# Fitting a two-helix minibinder to a glycerate kinase surface

A tryptophan stood out among the leucines, valines and methionines of a largely hydrophobic helical site on the target, glycerate kinase from Rhodoferax sp. AJA081-3. All structures and binding outcomes described here were computed, not measured.

Target sequence: MAYRAYGWGGIALATGGLVMWVLMHMSRMLVVLRRTTQRPVGTVASAVMLHARLARGMALLQVLALTQALGQRVDDADTPPDHESYLWTDASQATVRCSFAHGKLVHWELQRP

Starting 65-residue minibinder: MSEKEMALFIYSRMIRDLKLPLEDAKKYLKENPEDAKVTEALIKGIENFIKLFKDLKKEAEKEPD

Co-folded model of the target and the binder:
Amino acid sequence: MAYRAYGWGGIALATGGLVMWVLMHMSRMLVVLRRTTQRPVGTVASAVMLHARLARGMALLQVLALTQALGQRVDDADTPPDHESYLWTDASQATVRCSFAHGKLVHWELQRP
Amino acid sequence: MSEKEMALFIYSRMIRDLKLPLEDAKKYLKENPEDAKVTEALIKGIENFIKLFKDLKKEAEKEPD
Repeated sequence: MAYRAYGWGGIALATGGLVMWVLMHMSRMLVVLRRTTQRPVGTVASAVMLHARLARGMALLQVLALTQALGQRVDDADTPPDHESYLWTDASQATVRCSFAHGKLVHWELQRP
Repeated sequence: MSEKEMALFIYSRMIRDLKLPLEDAKKYLKENPEDAKVTEALIKGIENFIKLFKDLKKEAEKEPD
């Protein structure tokens, strides 16, 4: 009996939901990026601790919240456009390479010096 | 990180993060034609945001740092 009410009400809800999602997602990015601007690119406090805390399916922003620094991009010409790889190095020269597919973490590897 | 670098990162991530919802909405449209009016409005909204962020990224790339 309320199927006619979904017309313009439904469009308003969908549009409002989209706008809110965009604003919330941008706000989350700003908060995380402000925290990462104070550390050198490609650095992390502990590669071993980072490797231990990572999980499959984490978004890049979740990983940045752990590292508090942007990763060094390690894409080459044969990297698919929906994939990206980043490298973090700690003070002991241990590294973690994180590979993302479709914005989700699918592989991470610790390498000790 | 400069303001230019932060803006470029944000715009690039928004473009990337909107592509999956766009494809999901297109699939939903095919499967639910009775909701076509609302679903088409959502698809256009997502496409408009992608275009907006592409335009913003292009303008930010022109900023001198």

The binder's first helix lay along the target from Trp21 to Leu33 and reached Glu84 on a target strand. Its second helix covered the target from Gly10 to Met26. Each round made replacements in the current lead, initially the starting design, and only a predicted improvement was carried forward.

## Round 1: Asp17 to Pro, Ala41 to Phe

Carrying Asp17 to Pro and Ala41 to Phe, the binder was predicted to bind less well than the current lead. Asp17 in the first helix had hydrogen-bonded to target His25, and Ala41 in the second had touched target Ile11. The variant could not be placed reliably, but proline lacks that hydrogen-bonding group and tends to disrupt helices.

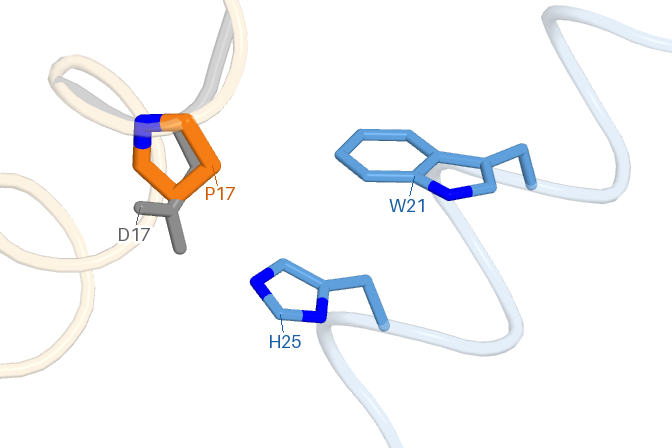
Asp17 to Pro is shown near target Trp21 and His25, with the old side chain gray, the new one orange and target residues blue. In every panel, a dashed line is a polar contact in that particular model; some don't hold up in repeat predictions, and the text doesn't count them.

## Round 2: Lys37 to Arg, Phe53 to Ile

The short version for Lys37 to Arg with Phe53 to Ile: worse predicted binding. On the second helix, Lys37 had met target Ile11, while Phe53 had covered target Val22 and Met26. The new contacts were uncertain, though isoleucine may have lacked the ring's reach.

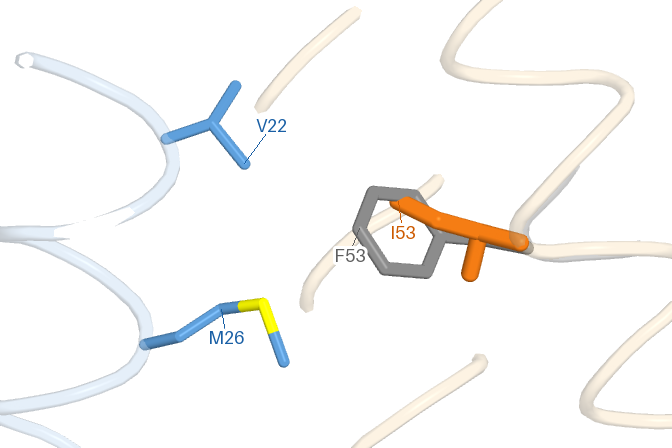
Phe53 to Ile is shown beside target Val22 and Met26.

## Round 3: Phe9 to Tyr, Arg16 to Ile, Lys37 to Leu

Once Phe9 to Tyr, Arg16 to Ile and Lys37 to Leu were introduced, predicted binding was about the same. In the first helix, Tyr9 kept target Leu33 and Leu70 but lost Leu60, and Ile16 exchanged a salt bridge with target Glu84 for contact with target Arg73. Leu37 still met target Ile11, and binder Met6 gained target Leu30. The Arg16 salt bridge thus looked dispensable, although these replacements were not kept.

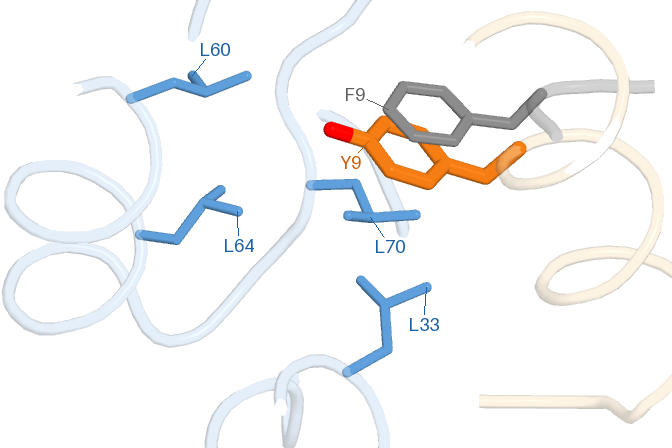
Phe9 to Tyr is shown among target Leu33, Leu60, Leu64 and Leu70.

## Round 4: Arg16 to Gln, Val38 to Met, Phe53 to Val

With Arg16 to Gln, Val38 to Met and Phe53 to Val, modelled binding fell below that of the current lead. No dependable pose emerged. Val38 in the second helix had sat against target Gly10, where methionine might have been crowded, and valine may have covered target Val22 and Met26 poorly.

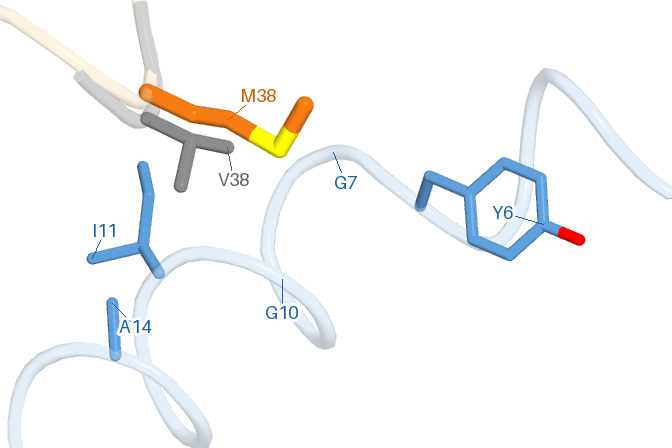
Val38 to Met is shown near target Gly7, Gly10, Ile11 and Ala14.

## Round 5: Met14 to Phe, Gly45 to Trp

In short, Met14 to Phe with Gly45 to Trp was expected to weaken binding. Met14 in the first helix had nestled among target Val22, His25, Met26 and Met29, while Gly45 in the second had only grazed target Leu18. Either rigid ring could have held the surfaces apart, but the variant's placement was unresolved.

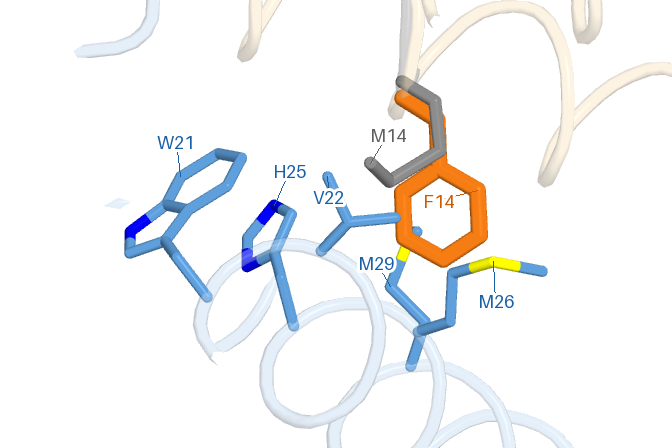
Met14 to Phe is shown among target Val22, His25, Met26 and Met29.

## Round 6: Phe9 to Ile, Arg16 to Lys, Gly45 to Ala

Once Phe9 to Ile, Arg16 to Lys and Gly45 to Ala were made, the design became a weaker predicted binder. The original residues had faced the target's leucine cluster, Glu84 and Leu18, respectively. Without a trustworthy pose, the contacts did not explain the loss.

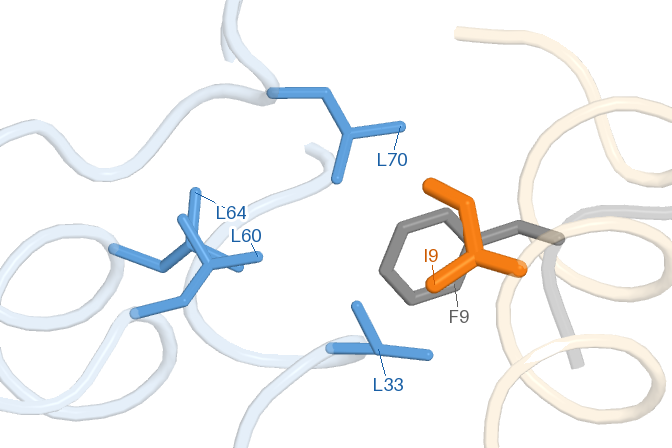
Phe9 to Ile is shown with target Leu33, Leu60, Leu64 and Leu70.

## Round 7: Met14 to Gln, Arg16 to Lys

Carrying Met14 to Gln and Arg16 to Lys, the binder trailed the current lead in predicted binding. Its position was uncertain. Lysine preserved the charge that had paired with target Glu84, whereas glutamine brought a polar amide to a mostly hydrophobic pocket, a plausible cost.

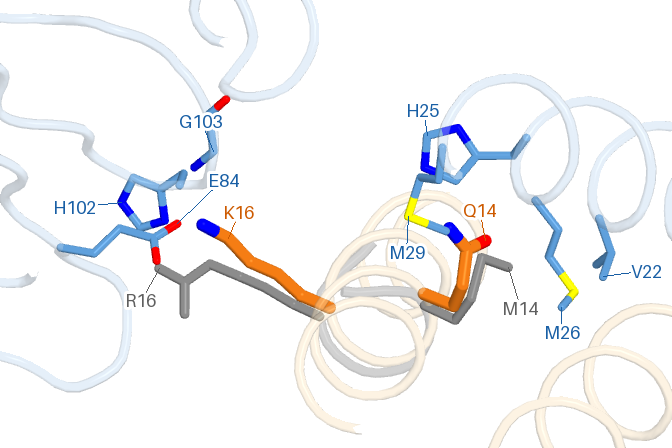
Met14 to Gln and Arg16 to Lys are shown with target Val22, His25, Met26, Met29 and Glu84.

## Round 8: Arg13 to Ile, Leu18 to Met

The verdict on Arg13 to Ile with Leu18 to Met: poorer computed binding. In the first helix, Arg13 had lain against target Met29 and Leu60 while forming a salt bridge with Glu84, and binder Leu18 had touched target Trp21. New contacts could not be assigned, but isoleucine offers neither arginine's length nor its charge.

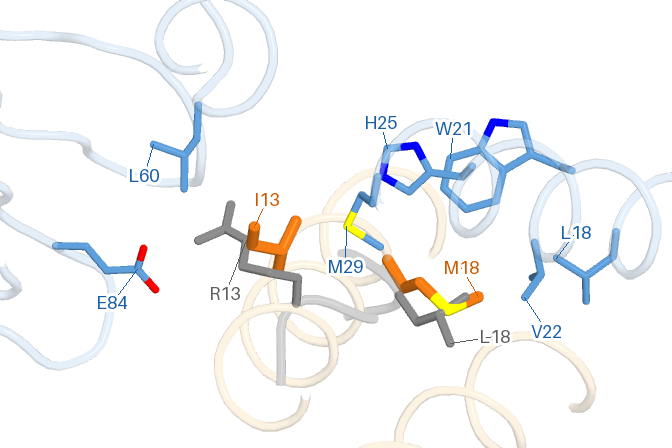
Arg13 to Ile and Leu18 to Met are shown with target Trp21, Met29, Leu60 and Glu84.

## Round 9: Phe9 to Met, Val38 to Arg

After Phe9 to Met and Val38 to Arg, predicted binding weakened. No clear pose showed whether methionine still reached the target's leucines. A long, charged arginine probably suited the close approach to target Gly10 less well than valine had.

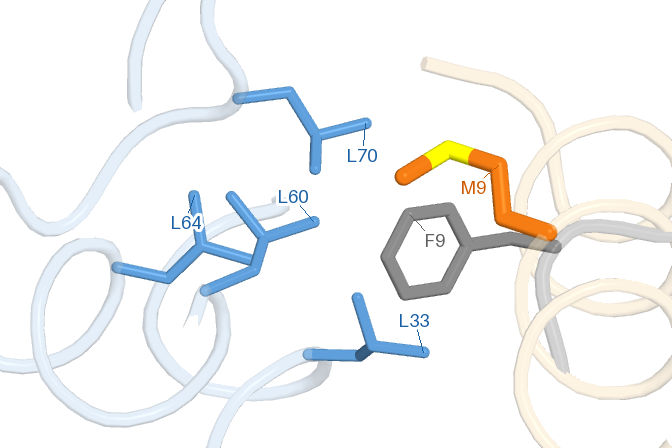
Phe9 to Met is shown near target Leu33, Leu60, Leu64 and Leu70.

## Round 10: Arg16 to Ile, Leu42 to Phe

Carrying Arg16 to Ile and Leu42 to Phe, the binder improved in predicted binding and became the current lead. Ile16 gave up the salt bridge to target Glu84 and made no lasting contact. In the second helix, Phe42 kept leucine's contact with target Leu18 and added target Ala14. The ring plausibly filled space above that small alanine, although neither replacement was tested alone.

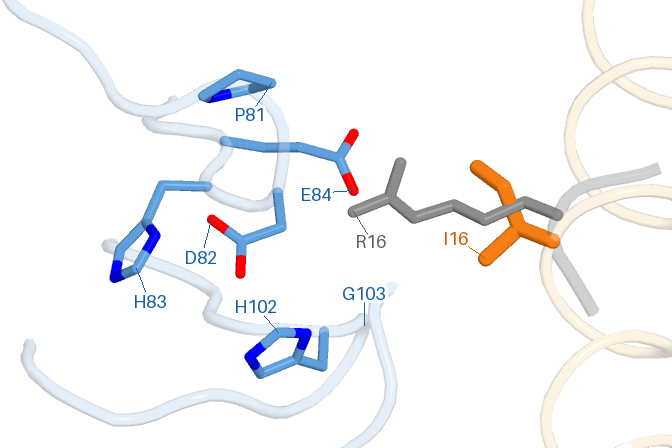
Arg16 to Ile is shown near target Asp82, Glu84 and His102.

## Round 11: Arg13 to Glu, Phe53 to Ser

The short version for Arg13 to Glu with Phe53 to Ser: far worse predicted binding. No reliable complex was found. Glutamate probably repelled target Glu84, which arginine had attracted, and small, polar serine offered little to target Val22 and Met26.

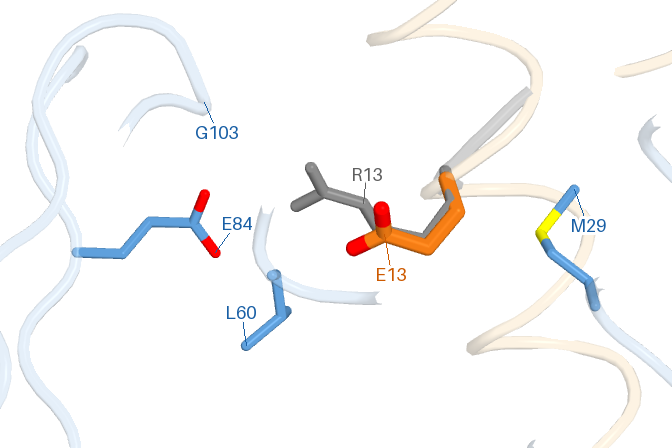
Arg13 to Glu is shown with target Met29, Leu60 and Glu84.

## Round 12: Leu18 to Val, Phe49 to Val

Once Leu18 to Val and Phe49 to Val were introduced, modelled binding declined. Phe49 in the second helix had spanned target Leu18, Val19 and Val22, and binder Leu18 had met target Trp21. The shorter valines may have left gaps, though their positions were uncertain.

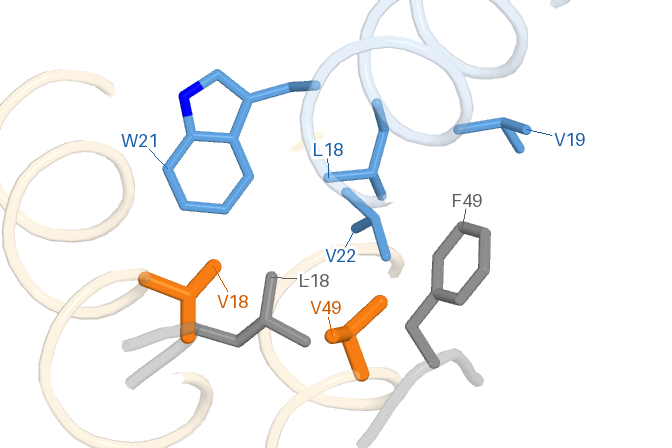
Phe49 to Val and Leu18 to Val are shown against target Leu18, Val19, Trp21 and Val22.

## Round 13: Met6 to Trp, Phe49 to Ile

With Met6 to Trp and Phe49 to Ile, the binder was expected to hold less tightly than the current lead. Met6 in the first helix had rested on target Leu33. With no settled pose, both excess bulk there and lost coverage around target Val19 remained possible causes.

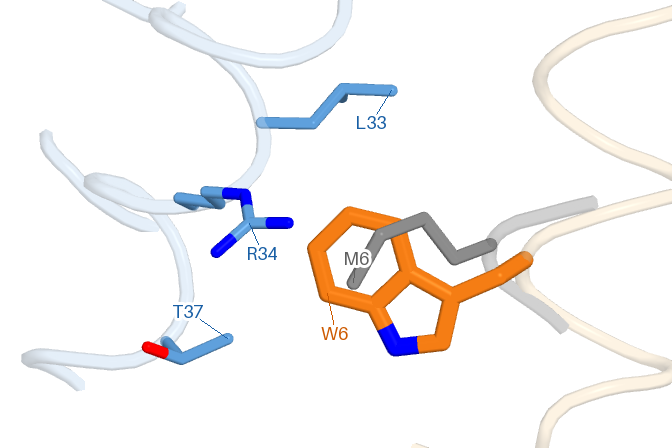
Met6 to Trp is shown beside target Leu33, Arg34 and Thr37.

## Round 14: Met14 to Trp, Phe49 to Met

In brief, Met14 to Trp with Phe49 to Met gave much worse predicted binding. The new interface was undefined. Tryptophan may have overfilled the pocket between target Val22 and Met29, while methionine lacked the broad face that Phe49 had laid on the same helix.

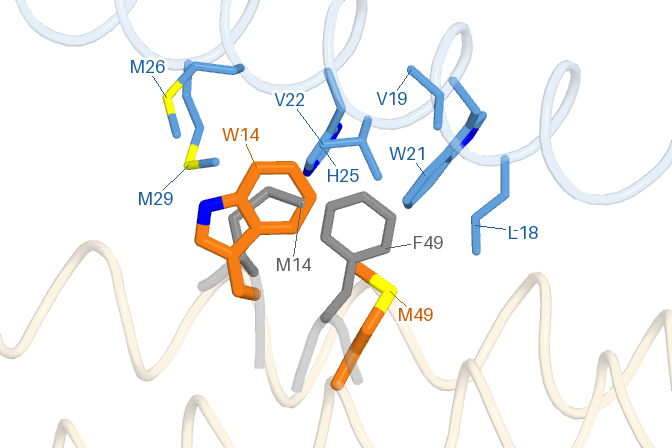
Met14 to Trp and Phe49 to Met are shown with target Leu18, Val19, Val22, Met26 and Met29.

## Round 15: Phe9 to Thr, Leu18 to Val, Phe49 to Ala

Once Phe9 to Thr, Leu18 to Val and Phe49 to Ala were made, the design became a far weaker predicted binder. Phe9 had touched target Leu33, Leu60, Leu64 and Leu70. No credible pose remained, and trimming side chains there and opposite target Trp21 and Val19 probably removed too much hydrophobic surface.

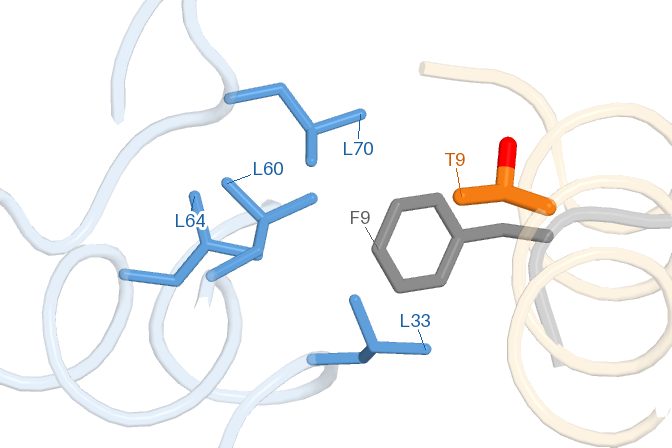
Phe9 to Thr is shown among target Leu33, Leu60, Leu64 and Leu70.

## Round 16: Leu20 to Tyr, Pro21 to Met

Carrying Leu20 to Tyr and Pro21 to Met, the binder far surpassed the current lead in predicted binding and took its place. Neither first-helix position had made steady contact before. Tyr20 now lay against target loop residues Asp82, His102 and Gly103 and hydrogen-bonded to target Glu84, while Met21 reached target Trp21.

Binder Asp24 also gained packing and a hydrogen bond with target His102, although Phe9 lost target Leu60 and Leu64. Tyrosine's ring and hydroxyl seemed well suited to this polar edge, and removing proline may have steadied the helix, but the credit belonged to the pair.

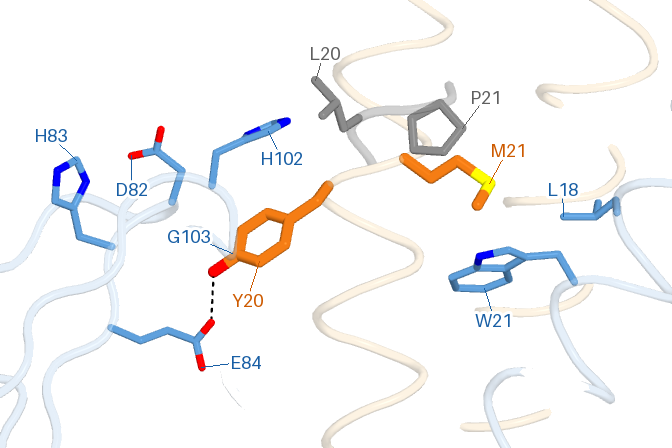
Leu20 to Tyr and Pro21 to Met are shown with target Trp21, Asp82, Glu84, His102 and Gly103.

## Round 17: Ile46 to Arg, Phe53 to Met

The verdict on Ile46 to Arg with Phe53 to Met: far poorer computed binding. Arg46 still touched target Leu18, but brought charge to a nonpolar patch, and Met53 lost target Val22 and Met26. Binder Val38 and Phe42 lost target Gly10 and Leu18, respectively, suggesting a loosened second helix, even as binder Met1 gained target Leu33.

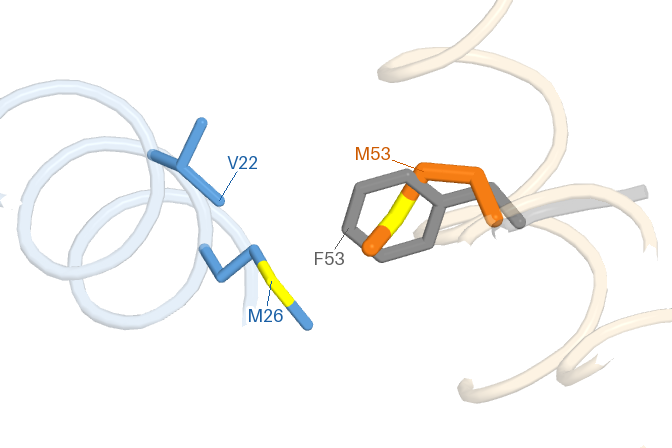
Phe53 to Met is shown beside target Val22 and Met26.

## Round 18: Leu18 to Lys, Tyr20 to Asp

After Leu18 to Lys and Tyr20 to Asp, predicted binding became much weaker. The variant could not be positioned with confidence. Lysine put charge where leucine had met target Trp21, and aspartate, lacking tyrosine's ring, was probably repelled by target Asp82 and Glu84.

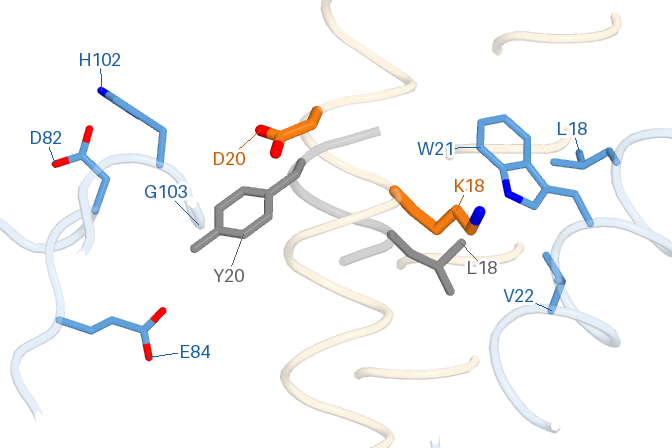
Tyr20 to Asp and Leu18 to Lys are shown with target Trp21, Asp82, Glu84 and His102.

## Round 19: Phe9 to Ile, Ile10 to Met, Asp65 to Asn

Carrying Phe9 to Ile, Ile10 to Met and Asp65 to Asn, the binder was predicted to bind better than the current lead, and all three were kept. In the first helix, Ile9 retained target Leu33 but lost Leu70, while Met10 kept target Met26 and Met29 and traded Leu33 for Leu30. Binder Met6 gained target Arg34, and position 65, in the terminal loop, made no steady contact before or after. Flexible methionine may have fitted the target helix better, but the contacts did not single out a cause.

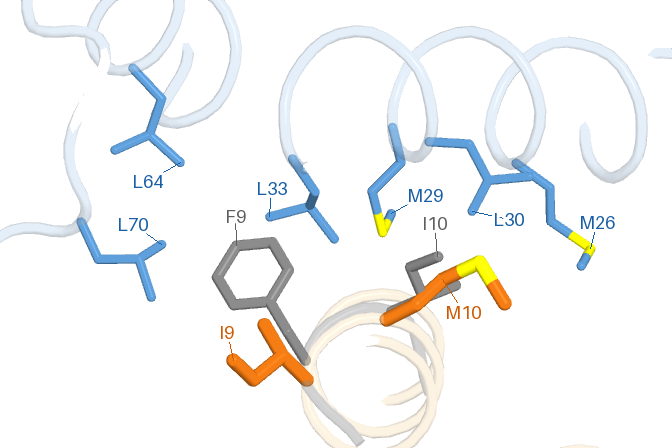
Ile10 to Met and Phe9 to Ile are shown with target Met26, Met29, Leu30, Leu33 and Leu70.

## What this target wants from a binder

The round 19 design was the best overall, with far better predicted binding than the start. It carried Phe9 to Ile, Ile10 to Met, Arg16 to Ile, Leu20 to Tyr, Pro21 to Met, Leu42 to Phe and Asp65 to Asn.

Final sequence: MSEKEMALIMYSRMIIDLKYMLEDAKKYLKENPEDAKVTEAFIKGIENFIKLFKDLKKEAEKEPN

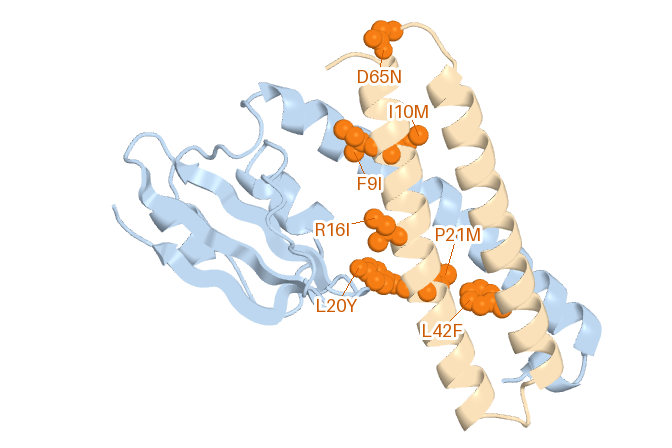
The final complex is shown with the target pale blue, the binder pale orange and side chains that differ from the start as orange spheres.

The predictions favored broad hydrophobic coverage of the target helix. Flexible binder Met10 and Met14 fitted around target Met26 and Met29, and binder Leu18 and Met21 met target Trp21. Binder Phe42, Phe49 and Phe53 laid rings along the target from Ala14 to Met26, supported by nonpolar Val38, Ala41 and Ile46 on the binder.

At the polar edge, they favored binder Arg13 and Tyr20 pairing with target Glu84, Asp17 with target His25, and Asp24 with target His102. Neither the binder's Arg16 salt bridge nor its Phe9 ring was essential.

Because replacements always came in groups, the cautions remained inferences. The predictions disfavored designs that shrank binder Phe49 or Phe53, put rings or an amide at position 14, removed Arg13, or placed proline at 17. They also went against added charge facing the target's hydrophobic helix and acidic side chains facing its Glu84.